# Designing a minibinder against a DUF59 domain

A glutamate sits between a proline and a leucine in a loop of the target, a DUF59 domain-containing protein from Pseudomonadota, placing a negative charge amid nonpolar side chains. All structures and binding effects described here come from computation, with no experiment behind them.

Target sequence: MAVKITIADDDVALDTGGIAVDAPLREKAIHALRNVYDPELPINIYDLGLIYGLEIDEAAAKAHITMTLTAPNCPVAEELPRQAQAAVAAATGFATTLKLTFDPPWNKNDLTLDVKLALGLL

Starting binder, 65 residues: SRRERFRRILRRFIRYWRRRDPDFANALEAFLNGHAHHHHGHVSDRAVRRAERAMRRLRDILADQ

This is the structural model for those sequences.
């Protein structure tokens, strides 16, 4: 599901940790992922389209992430899956697993219209 | 404006990286301020090359159609 771009005109307001304590766990996990940045692009990994799946099983107290990278052999990006996993684990309090996949490969054309507008593409 | 929006995005990105990789953050800040070609005092060549690669990739994405 595409989520509205969190990049706004007043980045101080976005940087306050503005997520309710009682927000649904999926929303908390997404918020946490929006605080993780690609190592070379100035877009968080959620809005960049790197998260292919985010499953929260409250009954089992487990979370699972399926994600990709913008390039499969970028050495500065090797920590990114661990950072995403840690962010969701901290936000949910759940044991979190992660699958890294390059199928389909990341495609810059999968950026949402809102992200493209924020970056000045349109 | 588009330029103003881009500068705000870069400032947030630089703030994120300042605590994690200060040399990279300094190189990015030099690009933001238009001084990328003379920031040699405290920034490694690796950080400069990484920042240049990031800006090239961003330009490629912005040119996408």
């Amino acid at each position: 599901m595409a989520v509205k771009i969190t990049i706004a005109d007043d980045d101080v307001a976005l940087d306050t940790g503005g997520i309710a304590v009682d927000a649904p766990l999926r929303e908390k996990a997404i918020h946490a992922l929006r605080n993780v940045y690609d190592p070379e692009l100035p877009i968080n990994i959620y809005d960049l389209g790197l998260i292919y799946g985010l499953e929260i099983d409250e009954a089992a107290a487990k979370a699972h992430i399926t994600m990709t990278l913008t390039a499969p052999n970028c050495p500065v990006a090797e920590e990114l899956p661990r950072q995403a996993q840690a962010a969701v684990a901290a936000a949910t309090g759940f044991a979190t697993t992660l699958k890294l996949t390059f199928d389909p490969p990341w495609n810059k054309n999968d950026l949402t219209l809102d992200v493209k507008l924020a970056l000045g593409l349109l | 404006s588009r330029r103003e929006r881009f500068r705000r995005i870069l400032r947030r990105f630089i703030r994120y990286w300042r605590r994690r990789d200060p040399d990279f953050a300094n190189a990015l800040e030099a690009f933001l301020n238009g001084h990328a070609h003379h920031h040699h005092g405290h920034v490694s060549d690796r950080a400069v090359r990484r920042a240049e690669r990031a800006m090239r990739r961003l330009r490629d994405i912005l040119a996408d159609q």

That glutamate is the target's E40. The starting binder cannot be placed reliably on the target, and it serves as the current lead until a variant outperforms it. Replacements always refer to the binder.

## Trial 1: F24V

F24V leaves computed binding about the same. This shrinks a side chain in helix 2, but neither version docks convincingly, so there are no contacts to compare. The starting design stays.

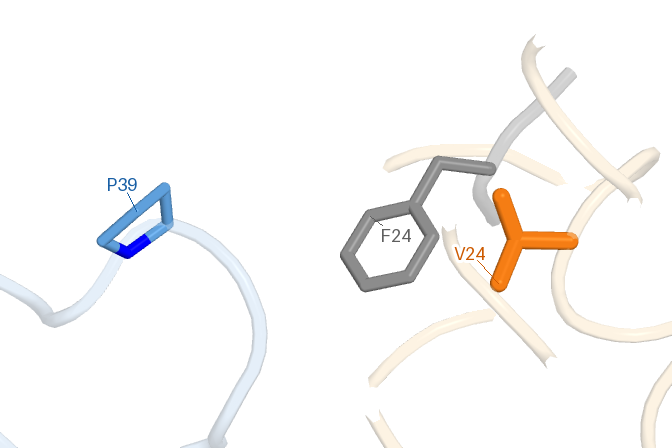
F24V near target P39, with the old side chain gray, the new one orange and target residues blue. Throughout, dashed lines are the polar contacts of just the one model drawn; the description keeps to bonds found in a majority of the models.

## Trial 2: I9V/Y16F

I9V/Y16F outperforms the start in silico and becomes the current lead. A defined pose emerges, with helix 1 laying V9 against target L119 and F16 against target Y37 and P42. Dropping tyrosine's hydroxyl may suit that largely nonpolar patch, although either replacement could be responsible.

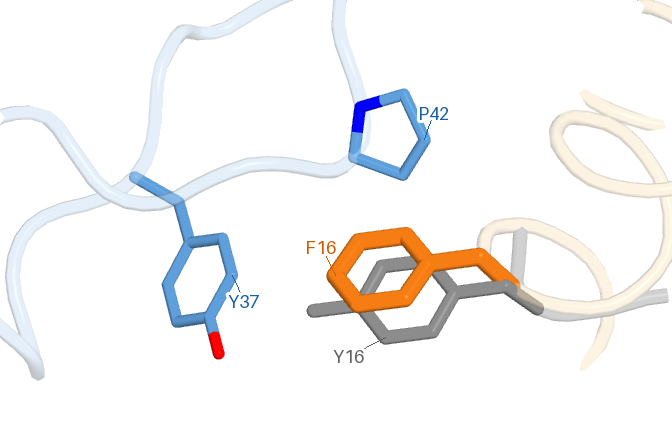
Y16F beside target Y37 and P42, with the old binder laid onto the new pose.

## Trial 3: F13W/F16V/W17Y/R57Q

With F13W/F16V/W17Y/R57Q, computed binding goes down, and the variant is dropped. The pose becomes uncertain. In the lead, F13 covers target L41 and P42, while W17 rests against P39 and E40 and hydrogen-bonds to the E40 backbone. R57, in helix 3, forms salt bridges with target D38 and E40. These contacts and those of F16 are disturbed together, so blame cannot be assigned.

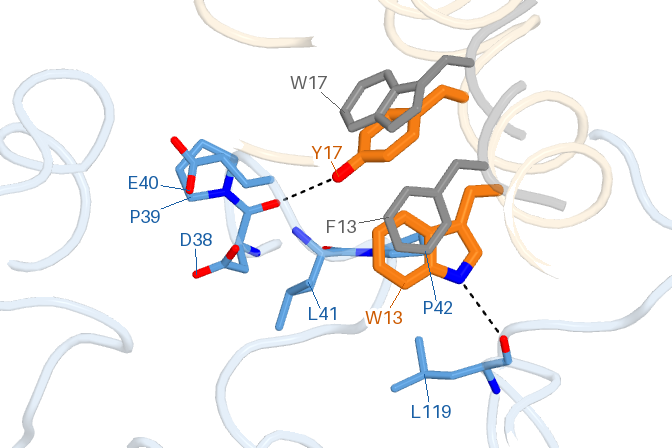
W17Y and F13W with target D38 through P42 and L119.

## Trial 4: V9A/F13W/H35E

V9A/F13W/H35E is predicted to bind far more weakly and is discarded. Again no reliable pose forms. Alanine may be too short to replace V9 against target L119, but F13W also adds bulk over target L41 and P42. H35 lies in a binder loop with no lasting target contact.

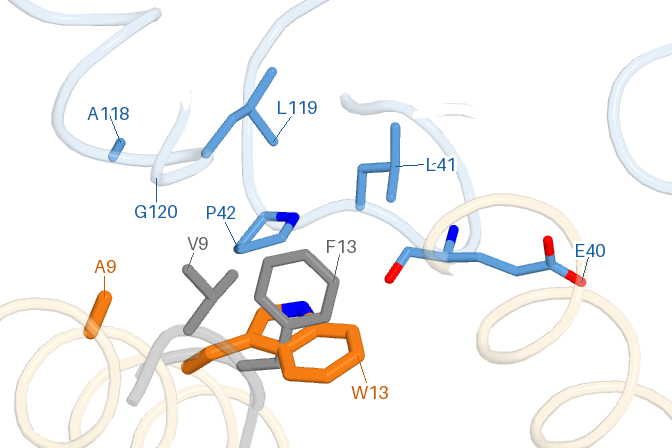
F13W and V9A near target L41, P42 and L119, with the variant laid onto the earlier pose.

## Trial 5: R57M

R57M underperforms heavily in silico, so the lead stands. This replacement alone is enough to unsettle the pose. Besides pairing with target D38 and E40, R57 hydrogen-bonds to T70 and leans against L41. Methionine keeps a long, flexible chain but lacks the charge and hydrogen-bond donors, suggesting that arginine's polar tip is what this acidic site needs.

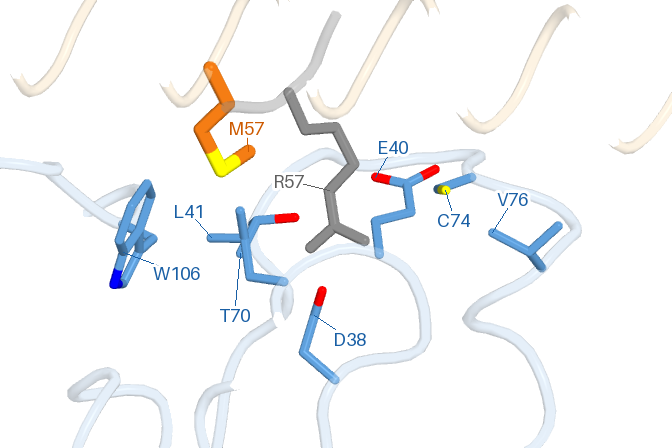
R57M among target D38, E40, L41 and T70.

## Trial 6: F13W/V48I/M55V

Computed binding goes up with F13W/V48I/M55V, the new current lead. W13 covers target L41 and P42 as phenylalanine did, with a broader ring. Positions 48 and 55, in helix 3, make no sustained target contact and might act through the binder's fold. Hydrogen bonds to target G120, A118 and K108 disappear, so the contacts do not readily explain the gain. Still, tryptophan at 13 is evidently tolerated, despite featuring in earlier losses.

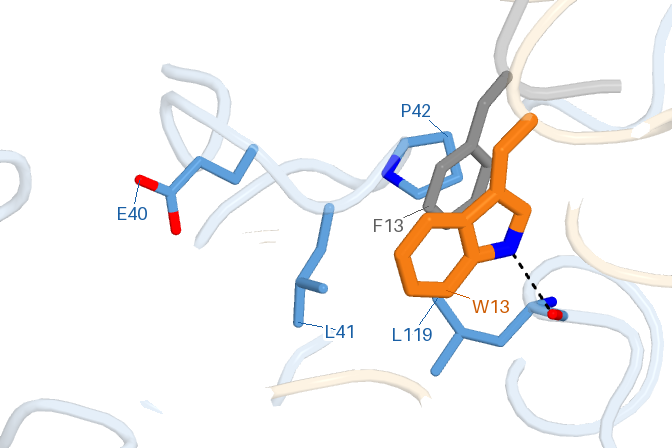
F13W beside target L41 and P42.

## Trial 7: R5L

R5L is predicted to bind more weakly and is not kept. R5, in helix 1, only grazes the target's tail at G120 through L122, and leucine likewise brushes G120 and L121. Binder L62 gains contact with L121. These changes explain little, though a charged side chain may suit this peripheral position near the target's C-terminus.

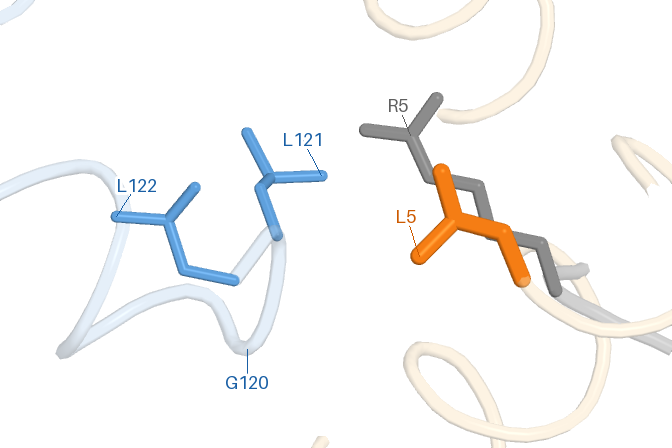
R5L near target G120, L121 and L122.

## Trial 8: V9N/D45P/I48V/I61L

V9N/D45P/I48V/I61L underperforms the current lead in silico and is set aside. The binder adopts a different pose. V9 lay against target G120, whereas polar N9 only skims target D47. L61, in helix 3, trades target L121 for L41 and W106 while keeping a backbone hydrogen bond to K108. Positions 45 and 48 stay off the interface. Losing the nonpolar contact at 9 is one plausible cause.

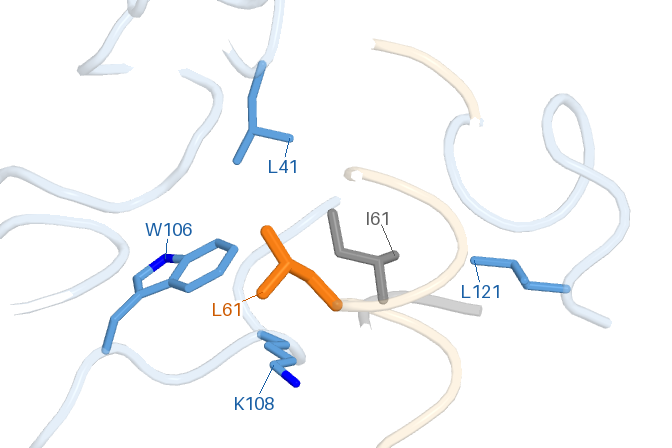
I61L among target L41, W106, K108 and L121.

## Trial 9: R12I

R12I is predicted to bind more tightly and takes over as the current lead. In helix 1, arginine's hydrogen bond to the backbone of target L117 gives way to isoleucine's nonpolar contact with A118. Binder V9 also reaches A118, and R5 regains its hydrogen bond to the target's G120 backbone. A compact side chain may let the helix settle against the target's tail.

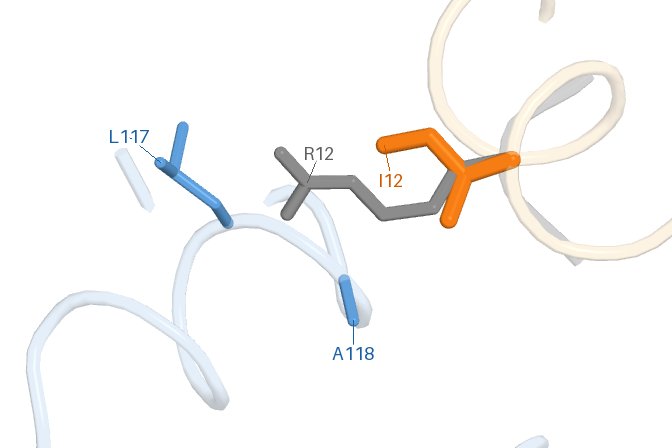
R12I beside target L117 and A118, with the old binder laid onto the new pose.

## Trial 10: R20H/A54S/L58G/I61F

Computed binding drops sharply with R20H/A54S/L58G/I61F, which is rejected. The pose shifts. S54 adds a hydrogen bond to the target's E40 backbone, and F61 spreads across target L41, W106, K108 and L121, but G58 gives up leucine's contact with target L119. Position 20 has no stable partner. Glycine also tends to destabilize helices, which may outweigh the new contacts.

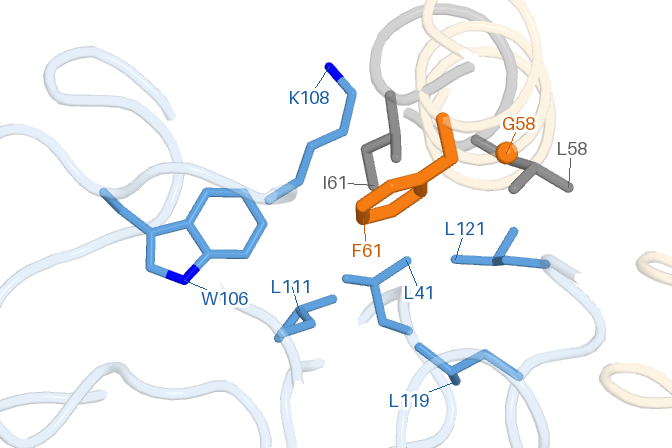
I61F and L58G near target L41, W106, L119 and L121.

## Trial 11: R20M/R53H/L62Y

R20M/R53H/L62Y fares far worse in silico, leaving the lead unchanged. The variant has no dependable placement. In the lead's helix 3, R53 lies against target E40 and V76, and L62 against target G120, while R20 has no consistent partner. Shorter, mostly neutral histidine may complement E40 poorly, though the bulkier Y62 could also contribute.

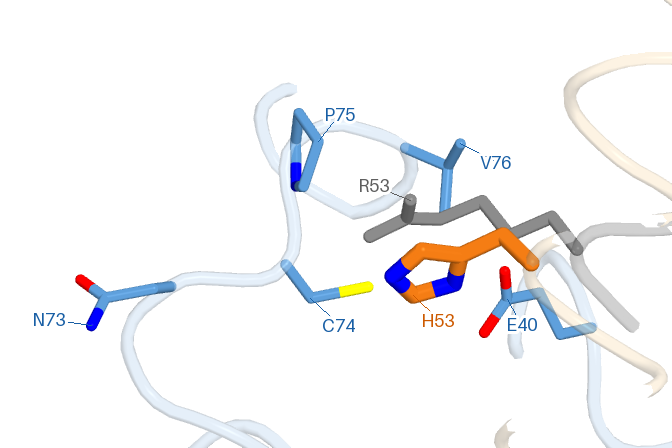
R53H near target E40, P75 and V76.

## Trial 12: I12R/E29Q/R49A/I61L

I12R/E29Q/R49A/I61L outperforms the current lead in silico and succeeds it. In a shifted pose, the restored R12 hydrogen-bonds to the backbone of target L117 and touches G120. L61 nestles against target L41, K108 and L121. Binder W13 and D60 gain hydrogen bonds to target L119 and K108, respectively, while R5 and R8 lose theirs to the tail. Positions 29 and 49 remain off the interface.

No replacement is isolated here. Since I12R reverses an earlier gain, and I61L previously appeared in a weaker variant, their value seems to depend on context.

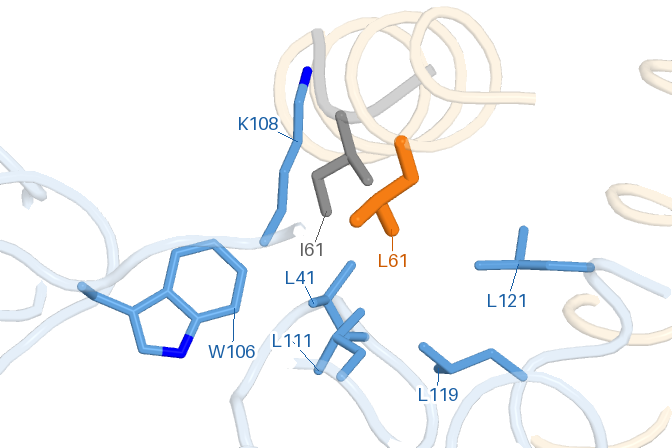
I61L among target L41, K108 and L121.

## Trial 13: D23V/E52R

D23V/E52R makes little difference to computed binding and is not carried forward. Neither position 23 in helix 2 nor 52 in helix 3 engages the target, which probably explains why even a charge reversal is tolerated.

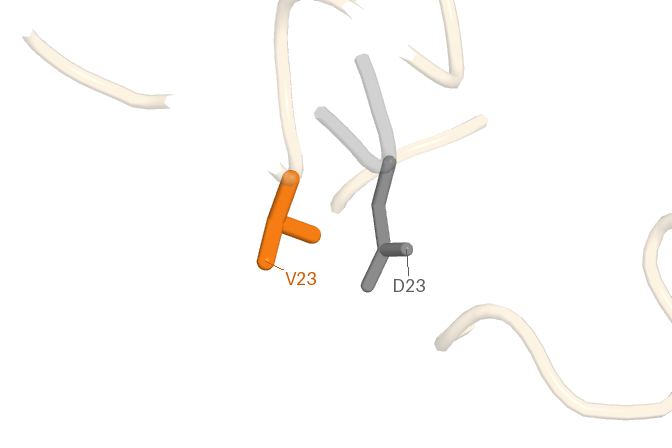
D23V, with no target residue close enough to draw.

## Trial 14: R46A

R46A roughly ties the current lead in silico, and the lead stays. Neither side chain holds a target contact from this part of helix 3. Binder R12 gains a hydrogen bond to the backbone of target A118, without evident benefit.

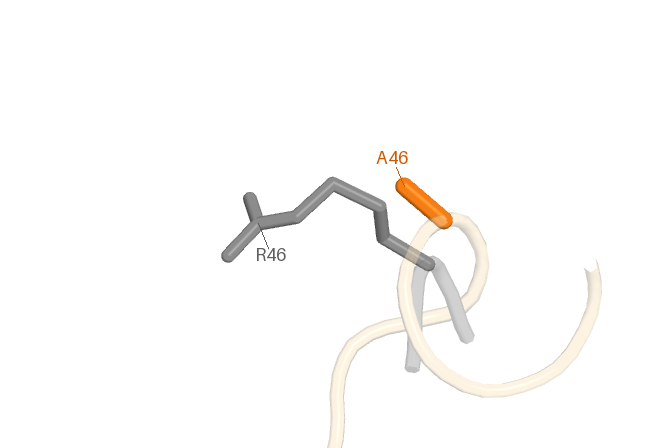
R46A, with no target residue near enough to show.

## Trial 15: V9L/W13F/W17Y

V9L/W13F/W17Y is predicted to bind much more weakly and is abandoned. F13 still covers target L41 and P42 but loses the hydrogen bond to the L119 backbone, having no ring NH to donate. Y17 touches target P42, giving up tryptophan's contacts with P39 and E40, including the backbone hydrogen bond. L9 moves from target G120 to L119, and binder R12 swings toward target I7. Losing both indole rings is a plausible, though unisolated, cause.

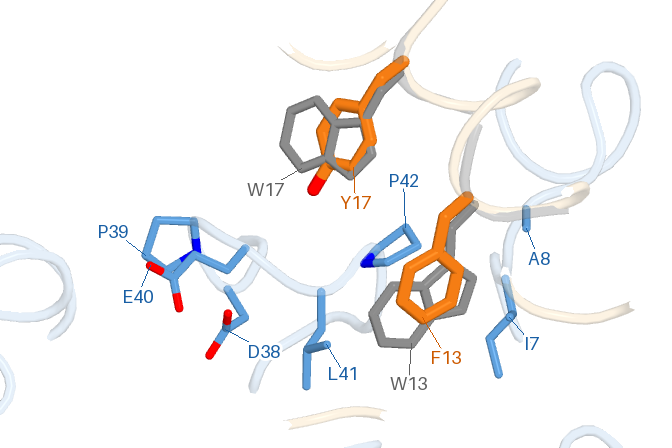
W17Y and W13F near target P39 through P42, with the old binder laid onto the new pose.

## Trial 16: R57S/L58D

With R57S/L58D, computed binding falls steeply, and the lead is retained. No credible pose remains. Serine cannot reproduce arginine's salt bridges to target D38 and E40, and aspartate puts a negative charge where leucine lightly touched target L121. The result agrees with R57M, although L58D may add to the damage.

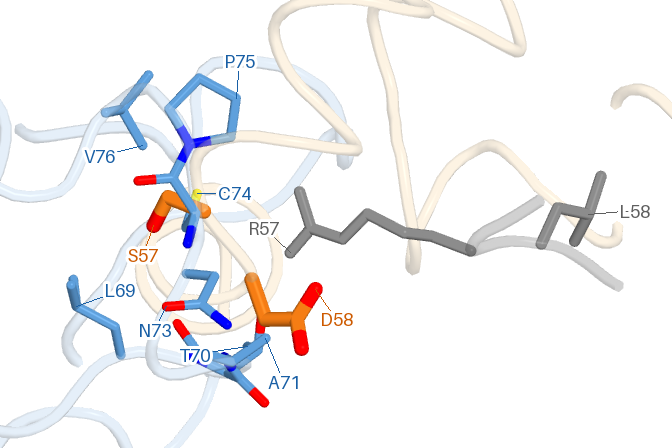
R57S and L58D near target T70, P75 and V76, with the variant laid onto the earlier pose.

## Trial 17: N26D/R46A/R56D

N26D/R46A/R56D performs about like the current lead in silico and is not adopted. All these positions, in helices 2 and 3, lack lasting target contacts. Elsewhere, binder D60 swaps its hydrogen bond with target K108 for a salt bridge, W17 reaches target P42, and R57 loses its salt bridge to target D38. These adjustments may offset one another.

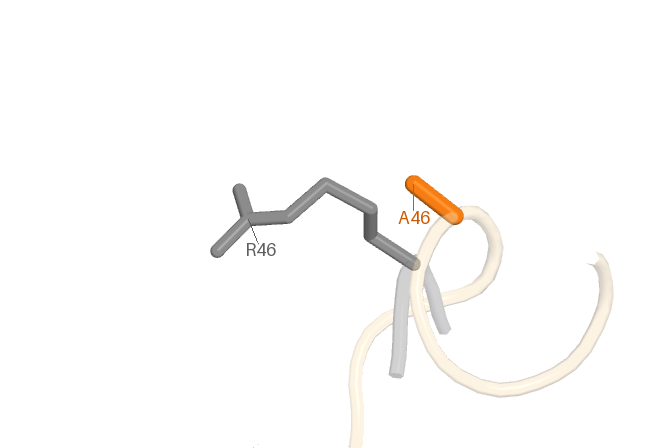
R46A, with no target residue within drawing range.

## Trial 18: R12H/F16L

Predicted binding holds roughly level with R12H/F16L, so the lead stays. H12 hydrogen-bonds to the backbone of target A118 instead of L117 and rests against L119. L16 keeps target P42 but releases Y37, which binder R20 now touches. W17 gains target P42, while F24 loses target E40 and R57 loses its D38 salt bridge. Neighboring side chains appear able to compensate.

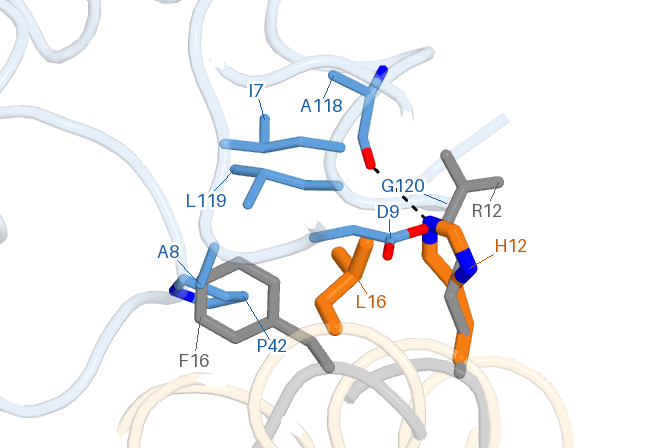
R12H and F16L near target P42, A118 and L119.

## The final design and what the target wants

The best design comes from trial 12. It differs from the start by I9V/F13W/Y16F/E29Q/V48I/R49A/M55V/I61L, docks confidently and is predicted to bind far more tightly.

Final binder: SRRERFRRVLRRWIRFWRRRDPDFANALQAFLNGHAHHHHGHVSDRAIARAERAVRRLRDLLADQ

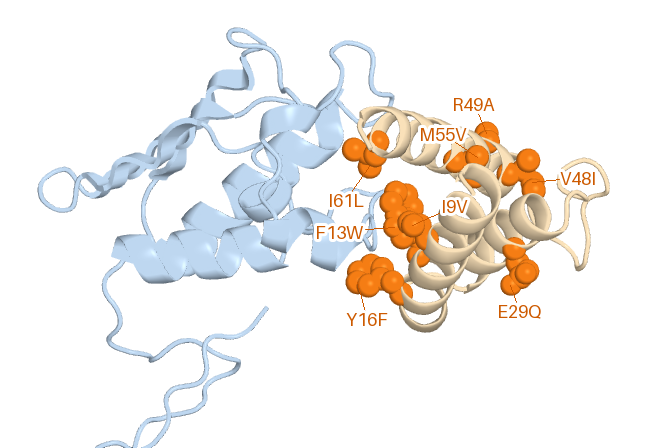
The final complex, with the target pale blue, the binder pale orange and side chains that differ from the start as orange spheres.

Most clearly, the predictions favor arginine at binder position 57, facing target D38, E40 and T70. Around target E40, R53 adds a salt bridge, A54 and F24 supply nonpolar contact, and R50 hydrogen-bonds to the neighboring P39 backbone.

On helix 1, they favor tryptophans at 13 and 17, which can both cover the target's P39 to P42 loop and donate hydrogen bonds to its L119 and E40 backbones, although neither is tested alone. Position 16 accepts phenylalanine or leucine against target P42. Facing the target's tail, valine is the best-supported choice at 9, while 12 accommodates arginine, isoleucine or histidine, depending on context.

At the end of helix 3, the modelled interface uses L61 and L62 against target L121, with D60 and D64 engaging target K108. Positions 23, 26, 46, 52 and 56 tolerate the changes tried.

The predictions argue against removing the arginine at 57 or putting leucine at 5. More tentatively, because these come only in combinations, they disfavor tyrosine at 17 or 62, histidine at 53, and glycine or aspartate at 58.